How does a small protein grip a surface that mixes greasy patches with many carboxylates? Burying nonpolar side chains is favorable, but an acid stripped of water needs a partner in return. This is the problem posed by the UPF0301 protein HKN95_04390 from Actinomycetota.

The target sequence: MTDSLVGRLLMATPSLLDPNFYRTAVLMIEHDEEGSLGVVLNRPLDIPVADYLDDWETLVVEPPVVFAGGPVQQEVALAVGRGPQSEGDISALIIGDIQLIDLDLDPAAVPFEQIRVFSGYAAWGPGQLEAELEEEAWWIVECDQEDPFTADPQALWSTILKRQGGRLALFATLPDDPGLN

The starting binder, a 64-residue minibinder: LEEFEDLLVGGIPNLKRIRAVYRRDPERYRRFIRALEEEADELGGPPRRLLRRFIASVKRYAER

In silico complex, binder last:
């Protein structure tokens, strides 16, 4: 269906108070009838990528740490990369130049320019994301190519909302108050 | 997975450590992989597919 959410962002609305998602931007990486997966883009951890993946540290963008991708299965690591698409099947396209990368690939042999590593992910069961959208827990917006690789994760949520203009930009300028919509 | 805490960095499986176990203690390596596979078998939908993809990547790296 042309309405797949893969490659789009879910922006936690101000009324979403769950500590796992408060003020988050979530990149959708899977979306089908069995459920959905996303990675939270703006929750850095205090774990240098060099401690985890020696082979990848020259491609990791600032801050060069692992990010918390979500509360589910934090022992699972995911990598998202930006670079030219290749003719091979060395990665899975998310949107534009943004790709989901297998951790066993040789970074010296692939064309990725930037990477970010995530621990865990966000998951929704069948119908769950749709119900949360109906309850206005999330705003759906387009993902810029830089968003997953932000050097300023603390500002990402508001930066993305300001970029939308209109009513969403207004929320980005209001004081931080979990009760505001 | 308490048995395998030495294979983790920040709670995440470290590929180099896992490869070292594959080479030095293949039986322990197989138990680690089985533990991950059993976790995947308890999942469904996209989470199962993602964990299985991750396990395959770990195996390809460690057994190379």
């Amino acid at each position: 269906m042309t309405d797949s959410l893969v490659g789009r962002l879910l922006m936690a609305t101000p009324s979403l108070l769950d500590p796992n998602f408060y003020r988050t931007a979530v990149l959708m990486i899977e979306h089908d009838e069995e459920g959905s997966l996303g990675v939270v883009l703006n929750r850095p951890l205090d774990i240098p990528v060099a401690d985890y993946l020696d082979d990848w540290e020259t491609l990791v963008v600032e801050p060069p740490v692992v990010f918390a991708g979500g509360p589910v299965q934090q022992e699972v690591a995911l990598a998202v990369g930006r670079g030219p698409q290749s003719e091979g099947d060395i990665s899975a396209l998310i949107i534009g130049d943004i790709q989901l990368i297998d951790l066993d690939l040789d970074p010296a042999a692939v064309p990725f320019e930037q990477i970010r590593v995530f621990s865990g992910y966000a998951a929704w069961g069948p119908g769950q994301l749709e119900a949360e959208l109906e309850e206005e827990a999330w705003w759906i917006v387009e993902c810029d190519q830089e968003d997953p690789f932000t050097a300023d994760p603390q500002a990402l949520w508001s930066t993305i909302l300001k970029r939308q203009g209109g009513r969403l930009a207004l929320f980005a300028t209001l004081p931080d108050d979990p009760g505001l919509n | 997975l308490e048995e395998f805490e030495d294979l983790l960095v920040g709670g995440i499986p470290n590929l180099k450590r896992i490869r070292a176990v594959y080479r030095r203690d293949p039986e322990r390596y197989r138990r680690f992989i089985r533990a991950l596979e059993e976790e995947a078998d308890e999942l469904g939908g996209p989470p199962r597919r993602l964990l299985r993809r991750f396990i395959a990547s770990v195996k390809r790296y460690a057994e190379r």

All structures and binding outcomes here come from computation, not measurement. Each mutant is made from, and compared with, the best design so far, called the incumbent. Mutations are always in the binder.

We begin with G45D+P46Q. Binder G45 grazes target E34, while P46, at the start of helix 3, rests against target E30, E34, G35 and L37. This pair seems, in the prediction, to hurt binding badly, and no reliable pose emerges. An acid beside an acidic patch and the loss of proline's rigid ring are both plausible causes.

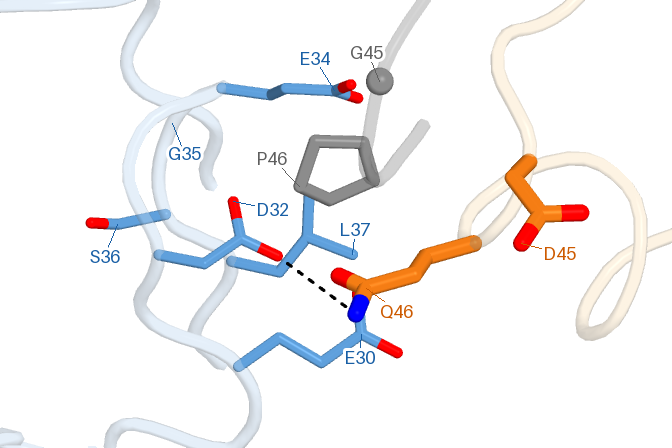
G45D+P46Q near target E30, D32, E34 and L37, with old side chains gray, new ones orange and target residues blue. Each close-up shows one of several predicted models, with close polar atoms joined by dashes; the discussion ignores those that don't recur across predictions.

E27A replaces a helix 2 glutamate that has no steady contact with the target. The binder bearing it is predicted to stick about as well as the incumbent. Alanine makes no steady contact either, and the mutation is not kept.

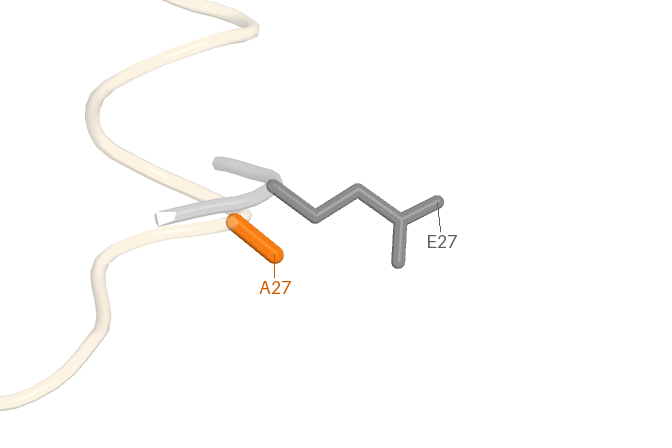
E27A, with no target residue close enough to draw.

G11D changes a loop glycine that brushes target Q74 and E75. Introduced into the binder, it leaves predicted affinity about the same. The aspartate leans on target Q74, while binder P46 loses touch with target E30. These changes may offset each other; the starting design stays.

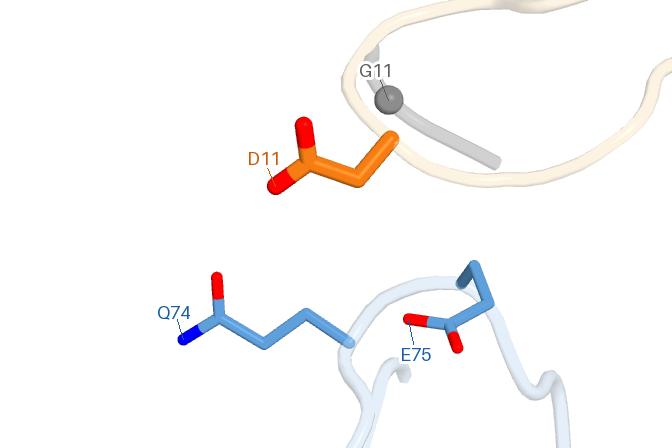
G11D beside target Q74 and E75.

Consider L51M+F54K in helix 3, where L51 lightly touches target Q73 and V76, and F54 lies against target V76, A77 and L103. The pair tends to worsen modelled binding and leaves the pose uncertain. Putting a charge in a nonpolar patch is the likelier cause, though methionine may contribute.

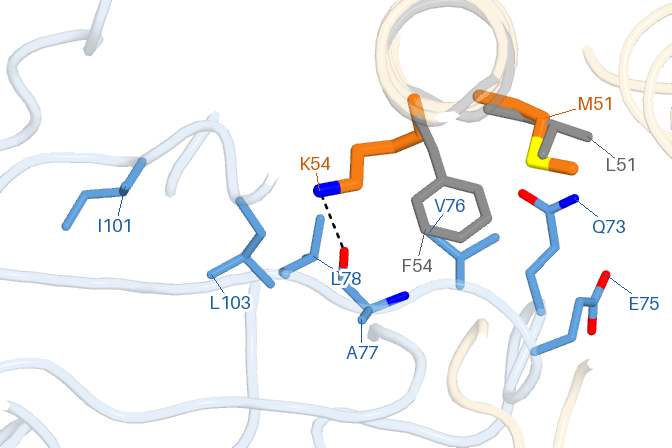
L51M+F54K near target Q73, V76, A77 and L103.

R53K alters the helix 3 arginine that forms a salt bridge with target D102. The interface is then predicted to be less stable, and the binder cannot be placed with confidence. Lysine keeps the charge, so arginine's reach and its flat, hydrogen-bonding guanidinium group probably matter.

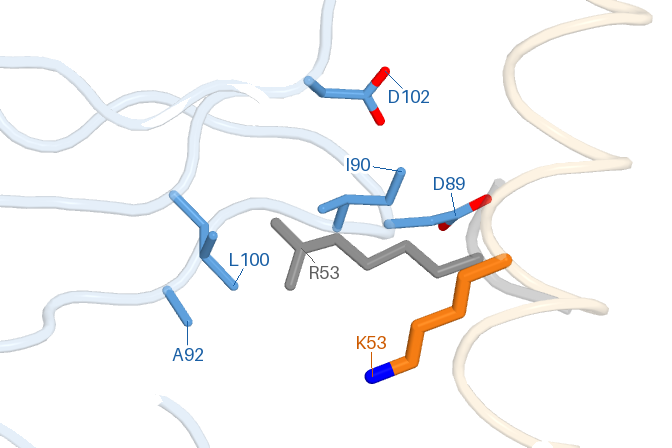
R53K near target L100 and D102.

In V9R+Y61R, loop residue V9 has no lasting target contact, and Y61 in helix 3 lies against target D104. Should this pair be adopted, the target is expected to be held much more weakly. No dependable pose explains why, but adding positive charge evidently is not enough, even on an acidic target.

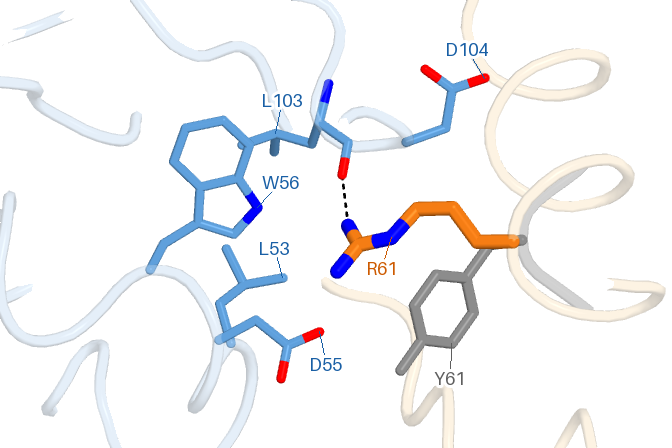
Y61R near target D55, L103 and D104.

N14K+E42R changes a loop asparagine that hydrogen-bonds to the backbone of target D51, and a helix 2 glutamate without steady contact. The pair seems to help predicted binding and becomes the incumbent. K14 settles against target Y52, while R42 stays unengaged. Binder G10 and G11 gain backbone hydrogen bonds to target S119, Q74 and A77, though binder I12, P13 and F54 lose some packing. A reseated loop or a more complementary overall charge could explain the gain, and neither mutation can be credited alone.

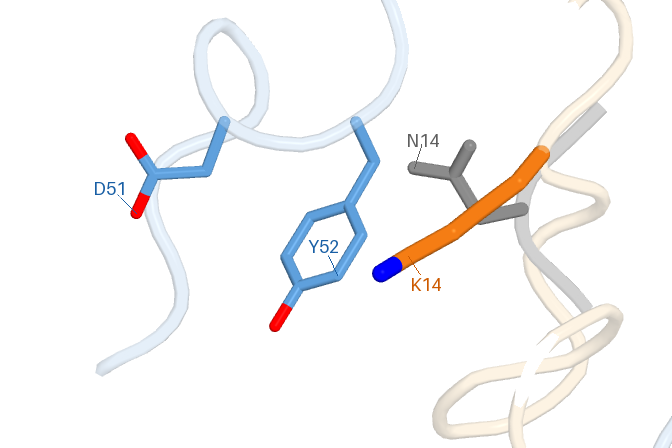
N14K beside target D51 and Y52.

Next comes L1F+R53M. In the incumbent, L1 touches target E75, and R53 rests on target L100 while pairing with D102. The binder bearing both mutations is predicted to stick far worse, with no trustworthy pose. Methionine cannot form the salt bridge, a likely cost, although the phenylalanine may share the blame.

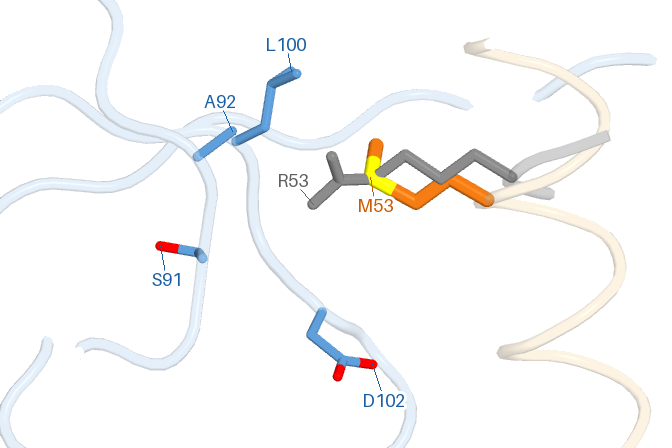
R53M near target L100 and D102.

F54Y adds a hydroxyl to the ring that now contacts target V76. Computed affinity is severely compromised, and the pose becomes uncertain. As with lysine earlier, a polar group may be unwelcome here, and the site may also lack room for it.

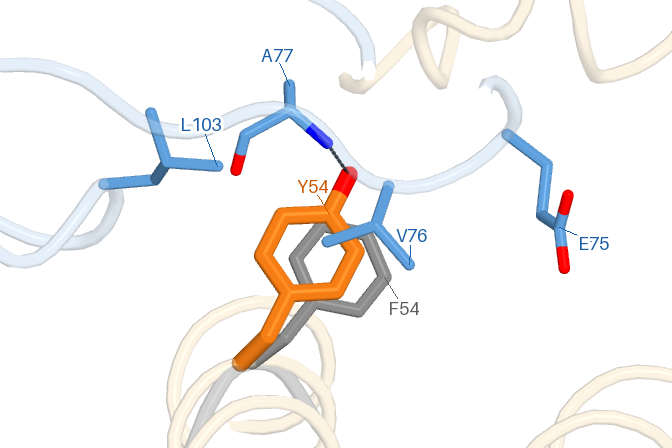
F54Y near target V76, A77 and L103.

Consider L15Y+L43M, where L15 in helix 1 touches target L103 and loop residue L43 touches target Q73. The pair tends to worsen modelled binding. Yet Y15 reaches target L53, L103 and D104, and M43 still meets Q73. These contacts do not explain the loss: touching more need not mean binding better.

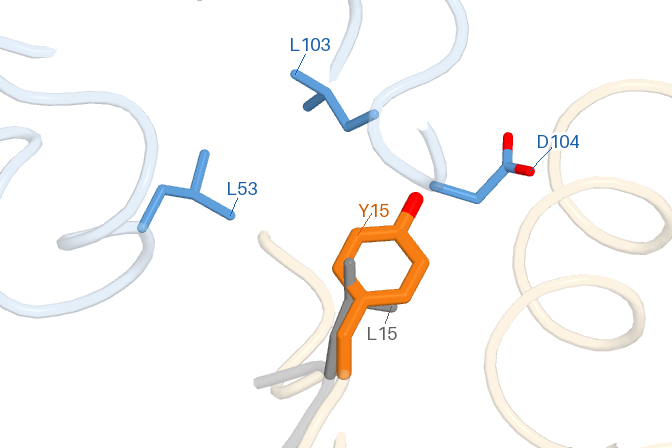
L15Y beside target L53, L103 and D104.

L51S shrinks the leucine that only skims target Q73 and V76. The resulting interface is predicted to be more stable, and this mutant becomes the incumbent. Serine hydrogen-bonds to target Q73, probably a better use of the position than marginal nonpolar contact. The binder's first loop also adjusts: K14 bonds to the backbone of target D51 and I12 regains target S119, while G10 and G11 give up their bonds to target S119 and Q74.

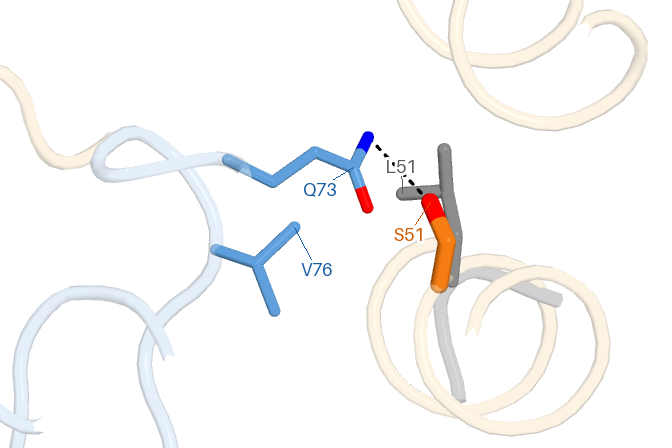
L51S beside target Q73 and V76.

P46Y replaces the proline lying against target E30, E34, G35 and L37. Should it be adopted, the target is expected to be held far more weakly. No credible pose remains. Together with the earlier glutamine, this suggests that a compact ring starting the helix suits this close approach better than a longer side chain.

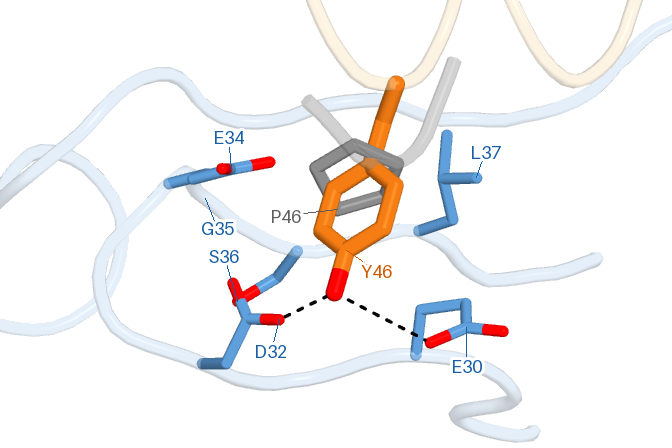
P46Y near target E30, E34, G35 and L37.

In K14W+R53D, K14 gives up its place by the backbone of target D51, and R53 its contacts with target L100 and D102. The pair seems to hurt predicted binding greatly and leaves the pose unresolved. Aspartate would face another acid, so repulsion is likely; the tryptophan's share is unknown.

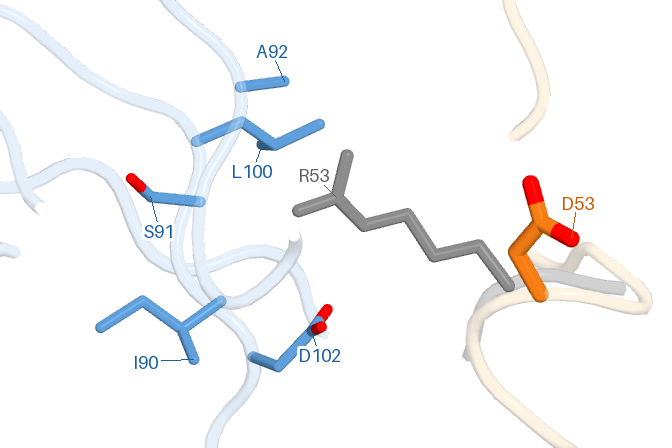
R53D, overlaid on the incumbent's pose, near target L100 and D102.

I12Y+R49N changes a loop isoleucine nestled against target Y52, A77 and S119, and a helix 3 arginine that bridges to target E30, D32 and E34. The binder bearing it is predicted to stick far worse, without a settled pose. Asparagine cannot offset that acid cluster, and tyrosine may crowd the loop's site; either could suffice.

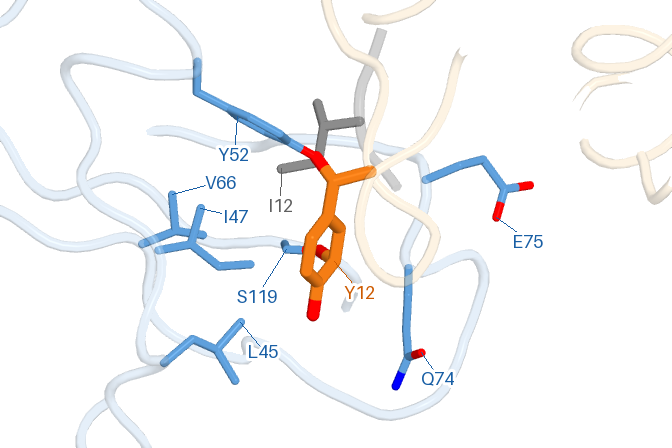
I12Y near target Y52, V66 and S119.

With A40N+L50V, we alter a helix 2 alanine that grazes target Q73 and a helix 3 leucine seated against target L37, L78 and Y121. Computed affinity is badly compromised, and the placement is unreliable. Valine is shorter and less suited to helices, so it may underfill this hydrophobic patch, though the asparagine is not cleared.

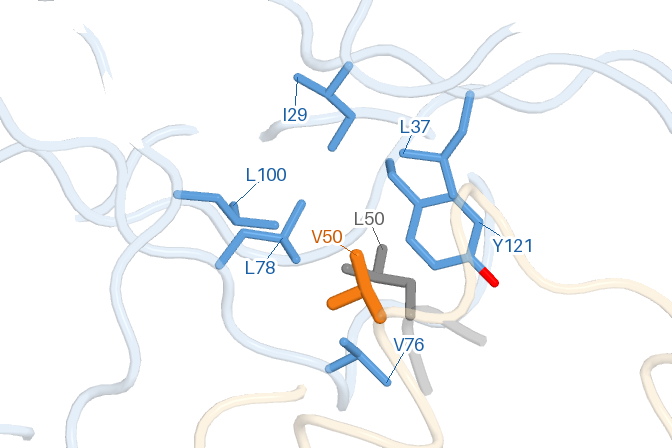
L50V, overlaid on the incumbent's pose, near target L37, L78 and Y121.

Consider I12L+L15H. Binder I12 contacts target Y52, A77 and S119, while L15 now only brushes target L53 and L103. The pair greatly improves modelled binding and becomes the incumbent. L12 keeps the isoleucine's partners and adds target V66 and E75, whereas H15 stays peripheral. Binder V9, L43 and P46 pick up target Y52, V72 and D32 respectively, though P46 loses L37. Leucine's different branching plausibly fits better, but its effect is not separated from the histidine's.

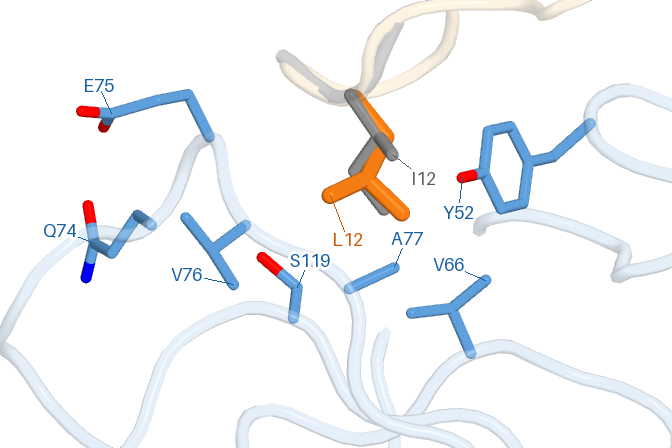
I12L among target Y52, V66, E75, A77 and S119.

The best design overall carries I12L+N14K+L15H+E42R+L51S. It is predicted to bind far better than the start, with a confidently modelled interface.

Its sequence: LEEFEDLLVGGLPKHKRIRAVYRRDPERYRRFIRALEEEADRLGGPPRRLSRRFIASVKRYAER

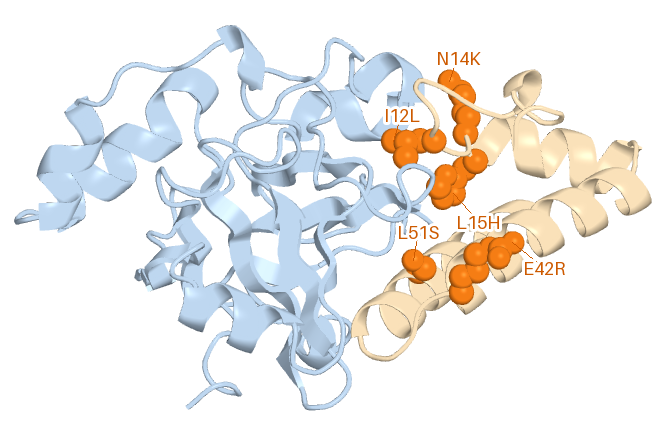
The final complex, with the target pale blue, the binder pale orange and side chains that differ from the start as orange spheres.

What, then, does this target want? The predictions favor a binder whose helix 3 offers nonpolar side chains to the hydrophobic strands and arginines to the surrounding acids. Single mutations give the clearest support: proline at 46, arginine at 53 for target D102, phenylalanine at 54 against target V76, and a small hydrogen-bonding serine at 51 for target Q73. Paired mutations suggest, less firmly, keeping R49 at the acid cluster, L50 against target L37, L78 and Y121, and Y61 by target D104. They also favor leucine at 12 near target Y52 and V66, accompanied by K14, H15 and R42.

The predictions argue against bulk at 46, polar groups at 54 and even the conservative lysine at 53. Positive charge appears to need the right shape and placement, and extra contact alone is no guarantee of a gain.